The edge of a β-strand poses a twofold chemical problem for a binder: its backbone amides and carbonyls need partners in the right geometry, while the side chains around it must be met with matching shape and polarity. At the site studied here, on a RelE/ParE family toxin of a type II toxin-antitoxin system from Chitinophagaceae, such a strand lay between further strand residues and helices bearing polar and charged groups.

The target sequence was: MTYIIVYVTTAEKELSKLPENEFIKIQNAINSLSENPFPPGHIKLEGAKEKLYRIRKGNYRIIYSVQKNIITITILKIGHRKDVYRP

The starting design, a 91-residue minibinder, was: MKIKIFGRLKDKGGFYLEVFFDKNADLEKFVELLKKVFSEIEEIKPKKNQLNIFARFPNAKSDEEQKKKFIKFAQKVRKKIEELIEKLESQ

Predicted complex (target, then binder):
């Protein structure tokens, strides 16, 4: 069963601003989550009110949530690693 | 035949879905089904092995409610597409 991937508005905007070569790499990494939401290198983010996960692709971090009961992944943030401390 | 679904929340209650098919398919059958079942769809455009669907849910009381409606809509679309795939492959 393949997960549906949903981008919140903020994440869609962040994705669209990437240079083309980074856009393709990041989009492919996100698309692969639909078949495995917990790939090698994923981490669970501690201290969040909800269960959040992170993967990295190059200098970018992708923050997402997984709702297994409805087979859905929500992409919440896509950011350069030096921007990781922004709210 | 398998599908992948990607959704994007849009302003003013809009929701955009992309449905990718892993094999060549007669997409017009899927367009006809989805238009019949989902009155929320404002636009649906078939491409090579892909459906681009735009729908709108203007009356949600909060951003979180709007997100839940979009996710539920996407799941219903997936279910209907998978049901038609199964029917066509059983013929």
């Amino acid at each position: 069963m393949t997960y549906i991937i949903v981008y919140v508005t903020t994440a869609e905007k962040e994705l669209s601003k990437l240079p083309e070569n980074e856009f393709i790499k990041i989009q492919n990494a996100i698309n692969s989550l639909s078949e495995n939401p917990f790939p090698p290198g994923h981490i669970k983010l501690e201290g969040a009110k909800e269960k959040l996960y992170r993967i990295r692709k190059g200098n970018y971090r992708i923050i997402y949530s997984v709702q297994k009961n409805i087979i859905t992944i929500t992409i919440l943030k896509i950011g350069h690693r030096k921007d990781v401390y922004r709210p | 035949m398998k599908i992948k679904i990607f959704g994007r929340l849009k302003d003013k209650g809009g929701f955009y879905l992309e449905v990718f098919f892993d094999k060549n398919a007669d997409l017009e059958k899927f367009v006809e089904l989805l238009k019949k079942v989902f009155s929320e769809i404002e636009e649906i455009k078939p491409k090579k092995n892909q459906l681009n669907i735009f729908a709108r849910f203007p009356n949600a009381k909060s951003d979180e409610e709007q997100k839940k409606k979009f996710i539920k809509f996407a799941q219903k679309v997936r279910k209907k597409i998978e049901e038609l795939i199964e029917k066509l492959e059983s013929q």

All structures and changes in binding described here came from prediction, not from experiment.

In the starting model, the binder's first strand paired with the target, its Ile5, Gly7 and Leu9 forming backbone hydrogen bonds to the target's Ile5 and Tyr7. Binder Lys4 and Lys10 made salt bridges with target Glu35 and Glu12, respectively, and the binder's second helix rested on the target's Ile4, Ile70 and Thr72. Every mutation was made in the binder, and each mutant was compared with the reference, the best design up to that point.

The F6M mutant was disfavored by the calculation. Binder Phe6 had packed against the target's Ile5 and Asn31, and methionine reached the same residues. A flexible thioether chain may have covered this surface less effectively than a flat, rigid ring, although the contacts themselves showed no loss.

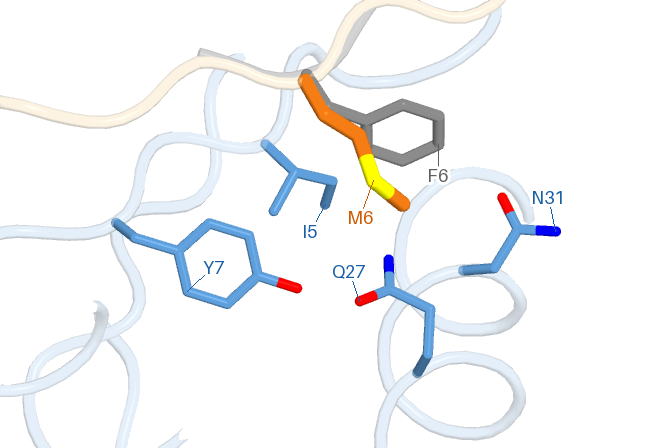
F6M beside target Ile5, Tyr7, Gln27 and Asn31, with the old side chain in gray, the new one in orange and target residues in blue. The close-ups each come from a single predicted structure, whose polar contacts are dashed; a bond that most other predictions lack is treated as absent in the text.

The calculation was indifferent to I5V, and the reference was retained. Valine, like isoleucine, is β-branched and well suited to a strand, and it preserved both the packing on target Ile4 and the backbone pairing with target Ile5. Binder Gln75 shifted its packing from target Ile70 to Ile4 at no evident net cost.

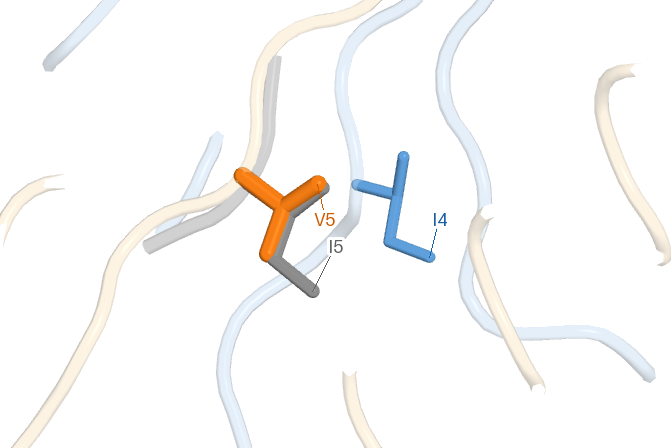
I5V next to target Ile4.

A mutant combining K4E, I5L and F15L was disfavored. Glutamate at binder position 4 replaced the salt bridge to target Glu35 with a close approach of like charges, the most plausible source of the penalty. Leu5 kept the contacts of isoleucine, position 15 had no stable contact with the target before or after, and binder Gln75 gained packing on target Ile4. The individual effects of the mutations could not be separated.

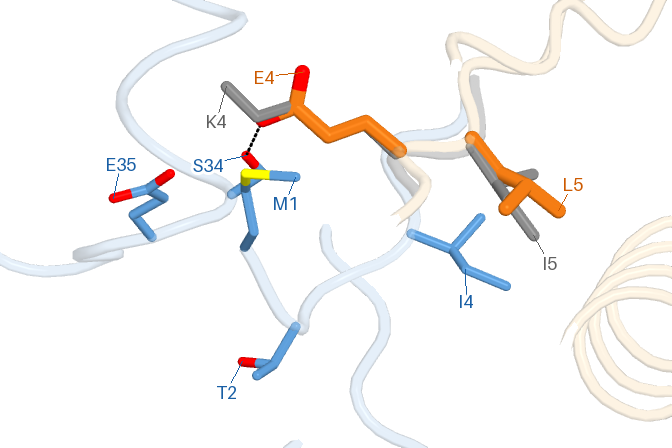
I5L and K4E with target Met1, Thr2, Ile4, Ser34 and Glu35.

L9R was strongly disfavored by the calculation. Binder Leu9 had been hydrogen-bonded through its backbone to target Tyr7, whereas arginine only grazed Tyr7 and Thr9, and the neighboring binder Lys10 lost its salt bridge to target Glu12. The long, charged side chain apparently unsettled this end of the paired strand, showing how a substitution can cost a bond made by main-chain atoms.

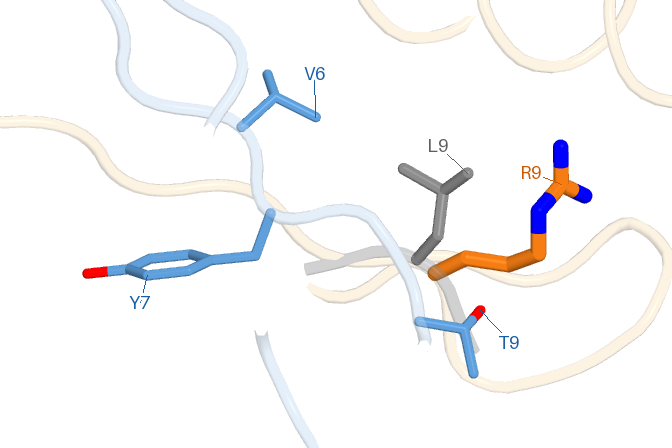
L9R near target Val6, Tyr7 and Thr9.

In the second helix, the calculation disfavored I71M. Methionine packed on target Thr72 as isoleucine had, and binder Gln75 gained packing on target Ile4, so the contacts did not account for the result. A greater entropic cost of ordering the unbranched side chain was one possibility.

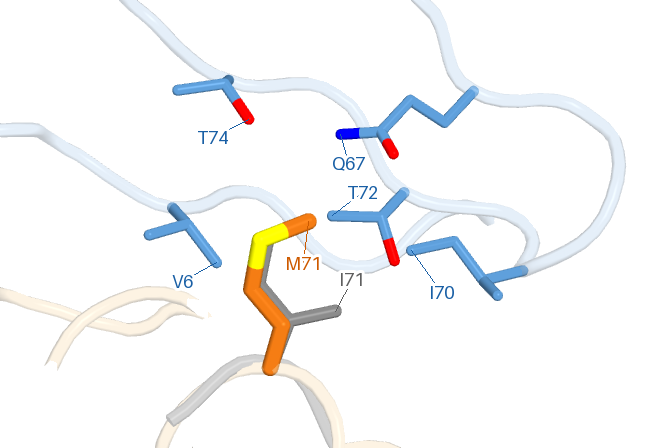
I71M among target Val6, Gln67, Ile70, Thr72 and Thr74.

Together, I3V, I5Q and R8M were heavily disfavored, and no reliable bound arrangement was obtained. In the reference, binder Ile3 had only brushed target Thr2, but Ile5 had packed on target Ile4 and Arg8 on target Tyr7 and Glu12. Placing a polar amide against Ile4 and removing a positive charge beside Glu12 could each have contributed, though neither was examined alone.

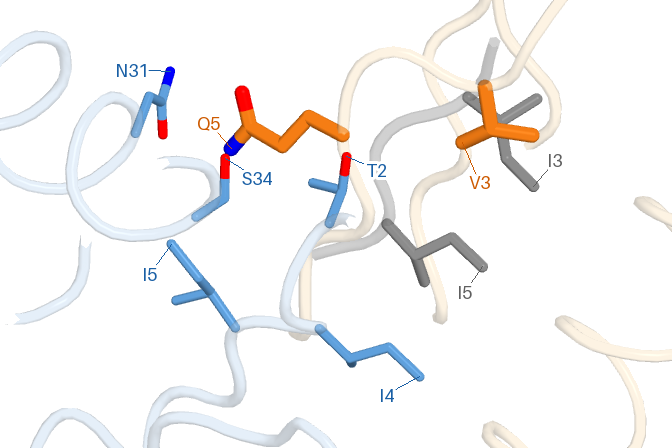
I5Q and I3V, laid onto the earlier design's pose, with target Thr2, Ile4, Ile5, Asn31 and Ser34.

The combination of K4T, R8V and L9K was also strongly disfavored and could not be placed on the target with confidence. It removed the binder side chains that had met target Glu35, Tyr7 and Glu12, and put a charge at position 9. The resemblance to L9R made lysine a suspect, without establishing it as the cause.

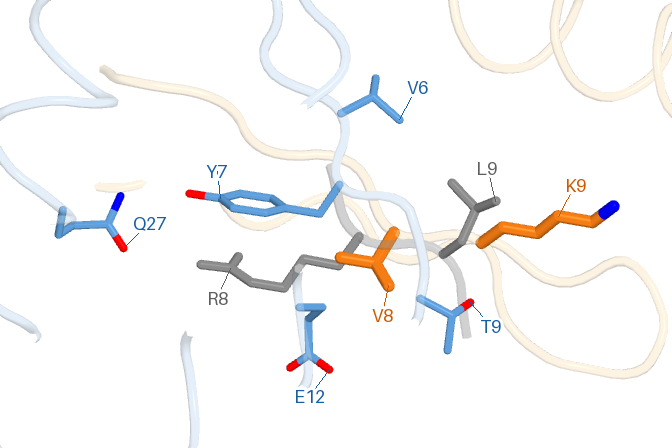
R8V and L9K with target Val6, Tyr7, Thr9, Glu12 and Gln27.

K67L was favored by the calculation and became the reference. Binder Lys67, in the second helix, had scarcely reached target Thr74, whereas leucine packed against it. Threonine offers a methyl group as well as a hydroxyl, and a compact hydrocarbon side chain could presumably cover it without the cost of desolvating a charge. Leucine is also readily accommodated in a helix.

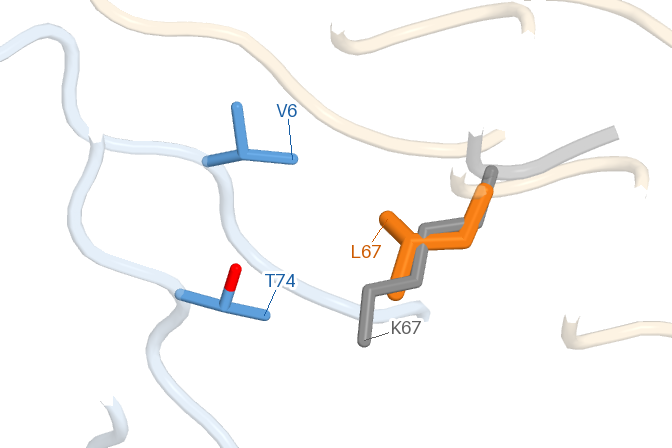
K67L beside target Val6 and Thr74.

On this background, the pair I5M and F6N was disfavored. Binder Met5 retained the packing on target Ile4 and the backbone pairing, while Asn6 exchanged the packing of phenylalanine on target Ile5 and Asn31 for a hydrogen bond to Asn31. Elsewhere, binder Ile3 lost a backbone hydrogen bond to target Thr2, and binder Gln75 no longer packed on target Ile70. This mutant alone could not show which mutation was responsible.

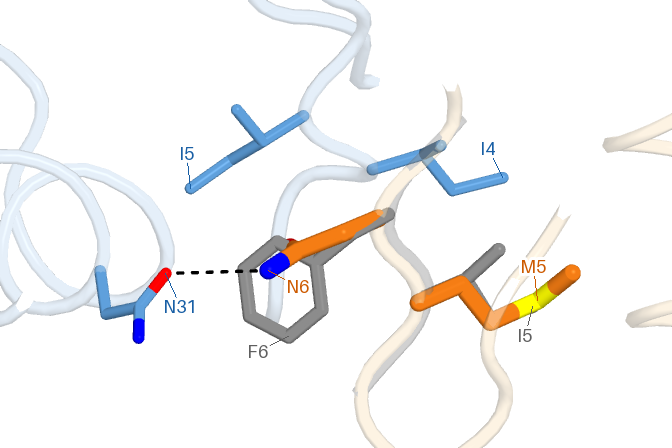
I5M and F6N with target Ile4, Ile5 and Asn31.

The calculation likewise disfavored L9Y. In the current reference, binder Leu9 packed on target Val8 and made backbone hydrogen bonds to Tyr7 and Thr9; tyrosine gave these up and merely packed on Thr9. Since both an aromatic and a charged replacement had disrupted the pairing, the size and shape of leucine seemed to matter as well as its lack of charge.

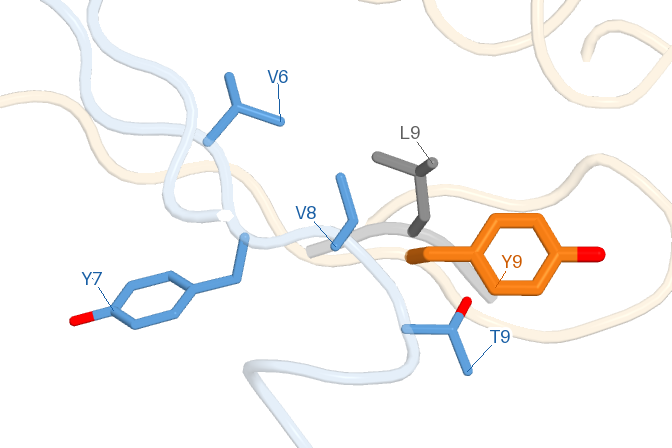
L9Y alongside target Val6, Tyr7, Val8 and Thr9.

Introduced by itself, I5M was disfavored. Its direct contacts with target Ile4 and Ile5 were unchanged, and although binder Gln75 lost its packing on target Ile70, that had also happened harmlessly with I5V. A preference for β-branching at position 5 was consistent with every substitution made there. The result also meant that the penalty of the earlier pair need not have arisen from F6N.

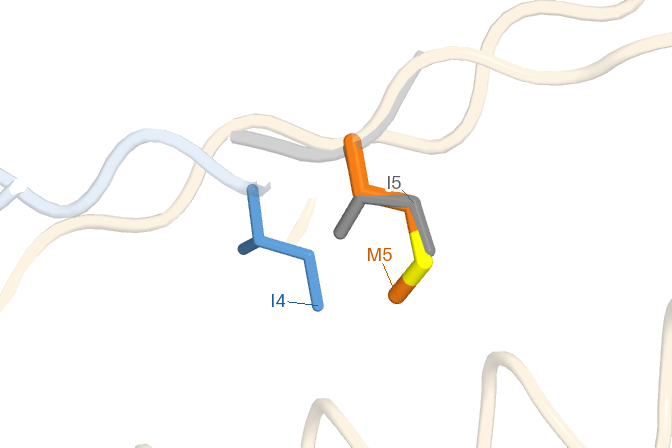
I5M next to target Ile4.

The triple mutant K4R, F6N and R8F was favored by the calculation, and all three mutations were carried forward. Binder Arg4 packed on target Thr2 and Ser34 in place of the salt bridge from lysine to Glu35, and Asn6 again traded packing for a hydrogen bond to target Asn31. Phe8 kept the packing on target Tyr7 and Glu12 but gave up the salt bridge that Arg8 had made with Glu12 in the reference. Binder Ile3 also lost its backbone bond to target Thr2.

Predicted binding thus improved despite the loss of salt bridges, which often contribute little when exposed to water. An aromatic ring against target Tyr7 and an amide paired with target Asn31 were both chemically reasonable gains, but no single mutation could be credited.

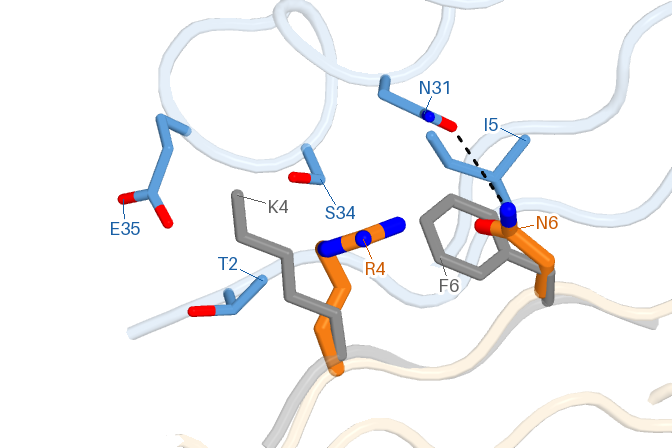
K4R and F6N with target Thr2, Ile5, Asn31, Ser34 and Glu35.

N59G was neither favored nor disfavored, and it was not kept. This binder loop position made no lasting contact with the target as either residue. The model gained packing of binder Phe70 on target Val6 and a hydrogen bond from binder Arg78 to the backbone of target Ile71, but these brought no evident advantage.

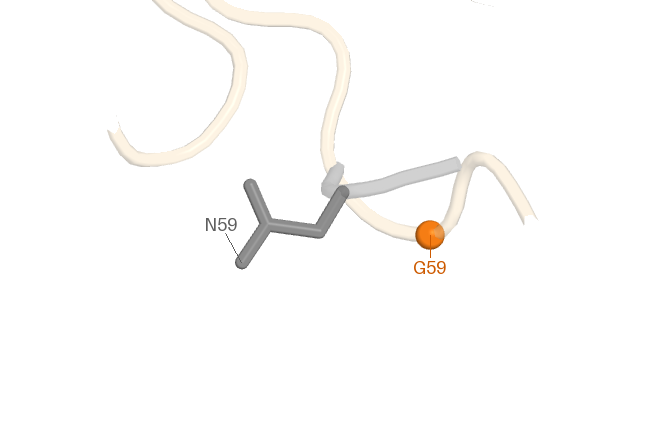
N59G, with no target residue close enough to be drawn.

Nor did the calculation distinguish the mutant carrying P46A, K47F and K72E from the reference, which was again retained. Binder positions 46 and 47 lay in the third strand and position 72 in the second helix, and none engaged the target steadily before or after. That probably explained why even a charge reversal passed without net effect.

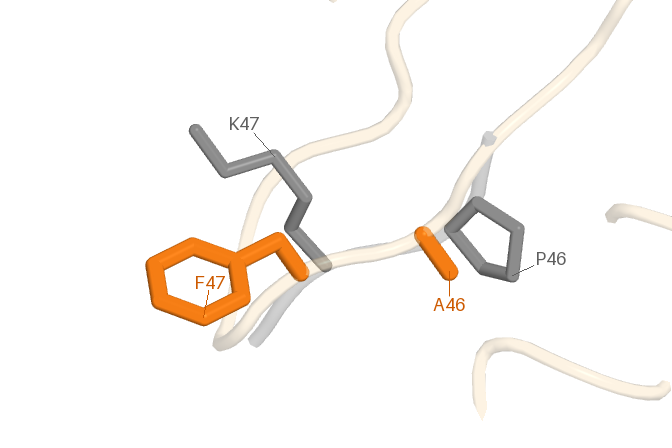
P46A and K47F, with no target residue near enough to be shown.

N6W with A74E was strongly disfavored, leaving no dependable model of the complex. Tryptophan replaced the small binder amide that had bonded to target Asn31 with a bulky indole, while glutamate put a charge where binder Ala74 had packed on target Ile4. Crowding at the first position or burial of a carboxylate at the second could have been responsible.

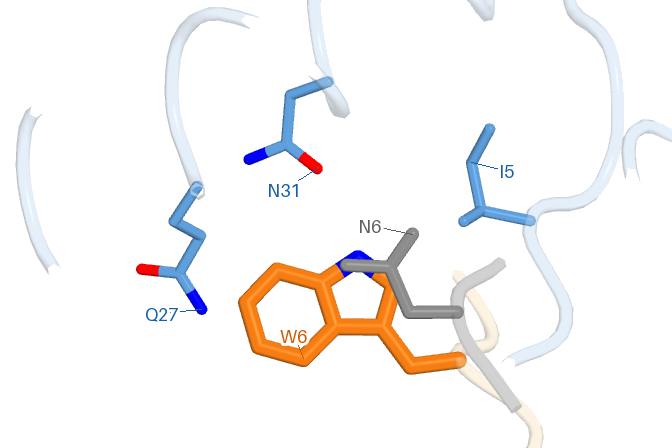
N6W with target Ile5, Gln27 and Asn31.

The calculation disfavored N6L combined with F15M. Binder Leu6 packed on target Ile5 but could not form the hydrogen bond to Asn31. Binder Phe15, which by this stage packed on target Val6, lost that contact as methionine, although binder Phe70 gained one there. Either loss might have mattered, and leucine's nonpolar contact evidently did not make up for the combined change.

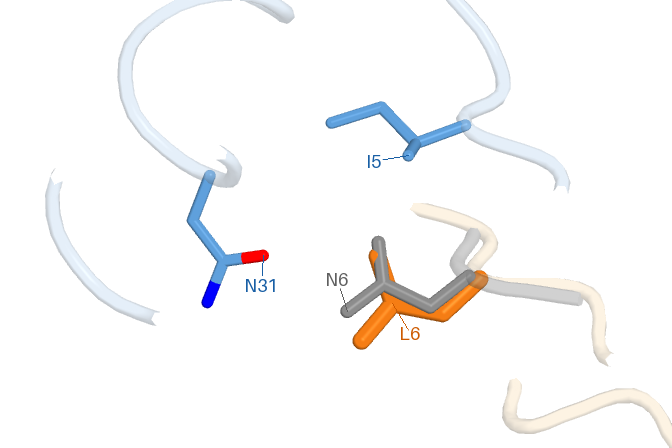
N6L beside target Ile5 and Asn31.

The mutant bearing Q75N and E82N was favored by the calculation and replaced the reference. Binder Gln75 had packed on target Ile70 and hydrogen-bonded to its backbone and to target Thr72; the shorter asparagine kept only the bond to Thr72. Meanwhile, binder Phe70 and Ile71 gained packing on target Val6, and binder Arg78 bonded to the backbone of target Ile71. The smaller amide may have let the helix settle more closely, although some of these contacts had also appeared with the neutral N59G. Position 82 made no stable target contact as either residue, but a contribution from removing its charge could not be excluded.

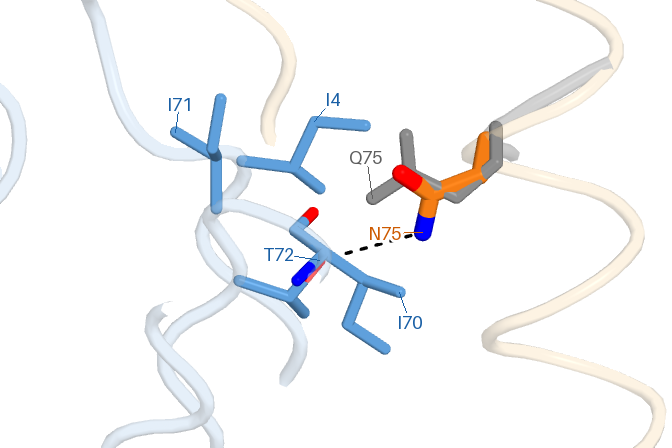
Q75N with target Ile4, Ile70, Ile71 and Thr72.

This mutant was the best design overall. Carrying K4R, F6N, R8F, K67L, Q75N and E82N, it was strongly favored over the starting design, and its interface was predicted with confidence.

Its sequence was: MKIRINGFLKDKGGFYLEVFFDKNADLEKFVELLKKVFSEIEEIKPKKNQLNIFARFPNAKSDEEQLKKFIKFANKVRKKINELIEKLESQ

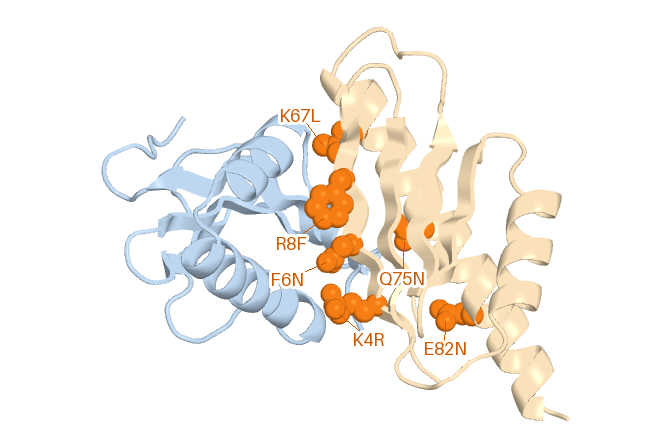
The whole final complex, with the target in pale blue, the binder in pale orange and the side chains that differ from the start as orange spheres.

Taken together, the predictions favored a binder whose strand paired with the target's Ile5, Tyr7 and Thr9 through the backbone of its own positions 5, 7 and 9. The side chains that suited this pairing were a β-branched hydrophobe at 5, against target Ile4, and leucine at 9, against target Val8; Gly7 was never varied. Arg4, Asn6 and Phe8 were favored as a set, the first two hydrogen-bonding to target Asn31 in the final model and the ring lying on target Tyr7 and Glu12. Binder Lys10 and Asp11 added salt bridges to target Glu12 and Lys13, respectively, though their worth was untested.

On the helix, the preferred design presented nonpolar side chains at 67, 70, 71 and 74 to the target's Ile4, Val6, Val8, Thr72 and Thr74, with leucine at 67 the only improvement traced to a single mutation. A short amide at 75 bonded to target Thr72, and binder Arg78 to the target backbone at Thr2, Ile70 and Ile71. The predictions argued against arginine or tyrosine at binder position 9 and methionine at 5, 6 or 71. Less certainly, because these came with other mutations, they argued against an acid at 4 or 74, a polar residue at 5, and tryptophan or leucine at 6.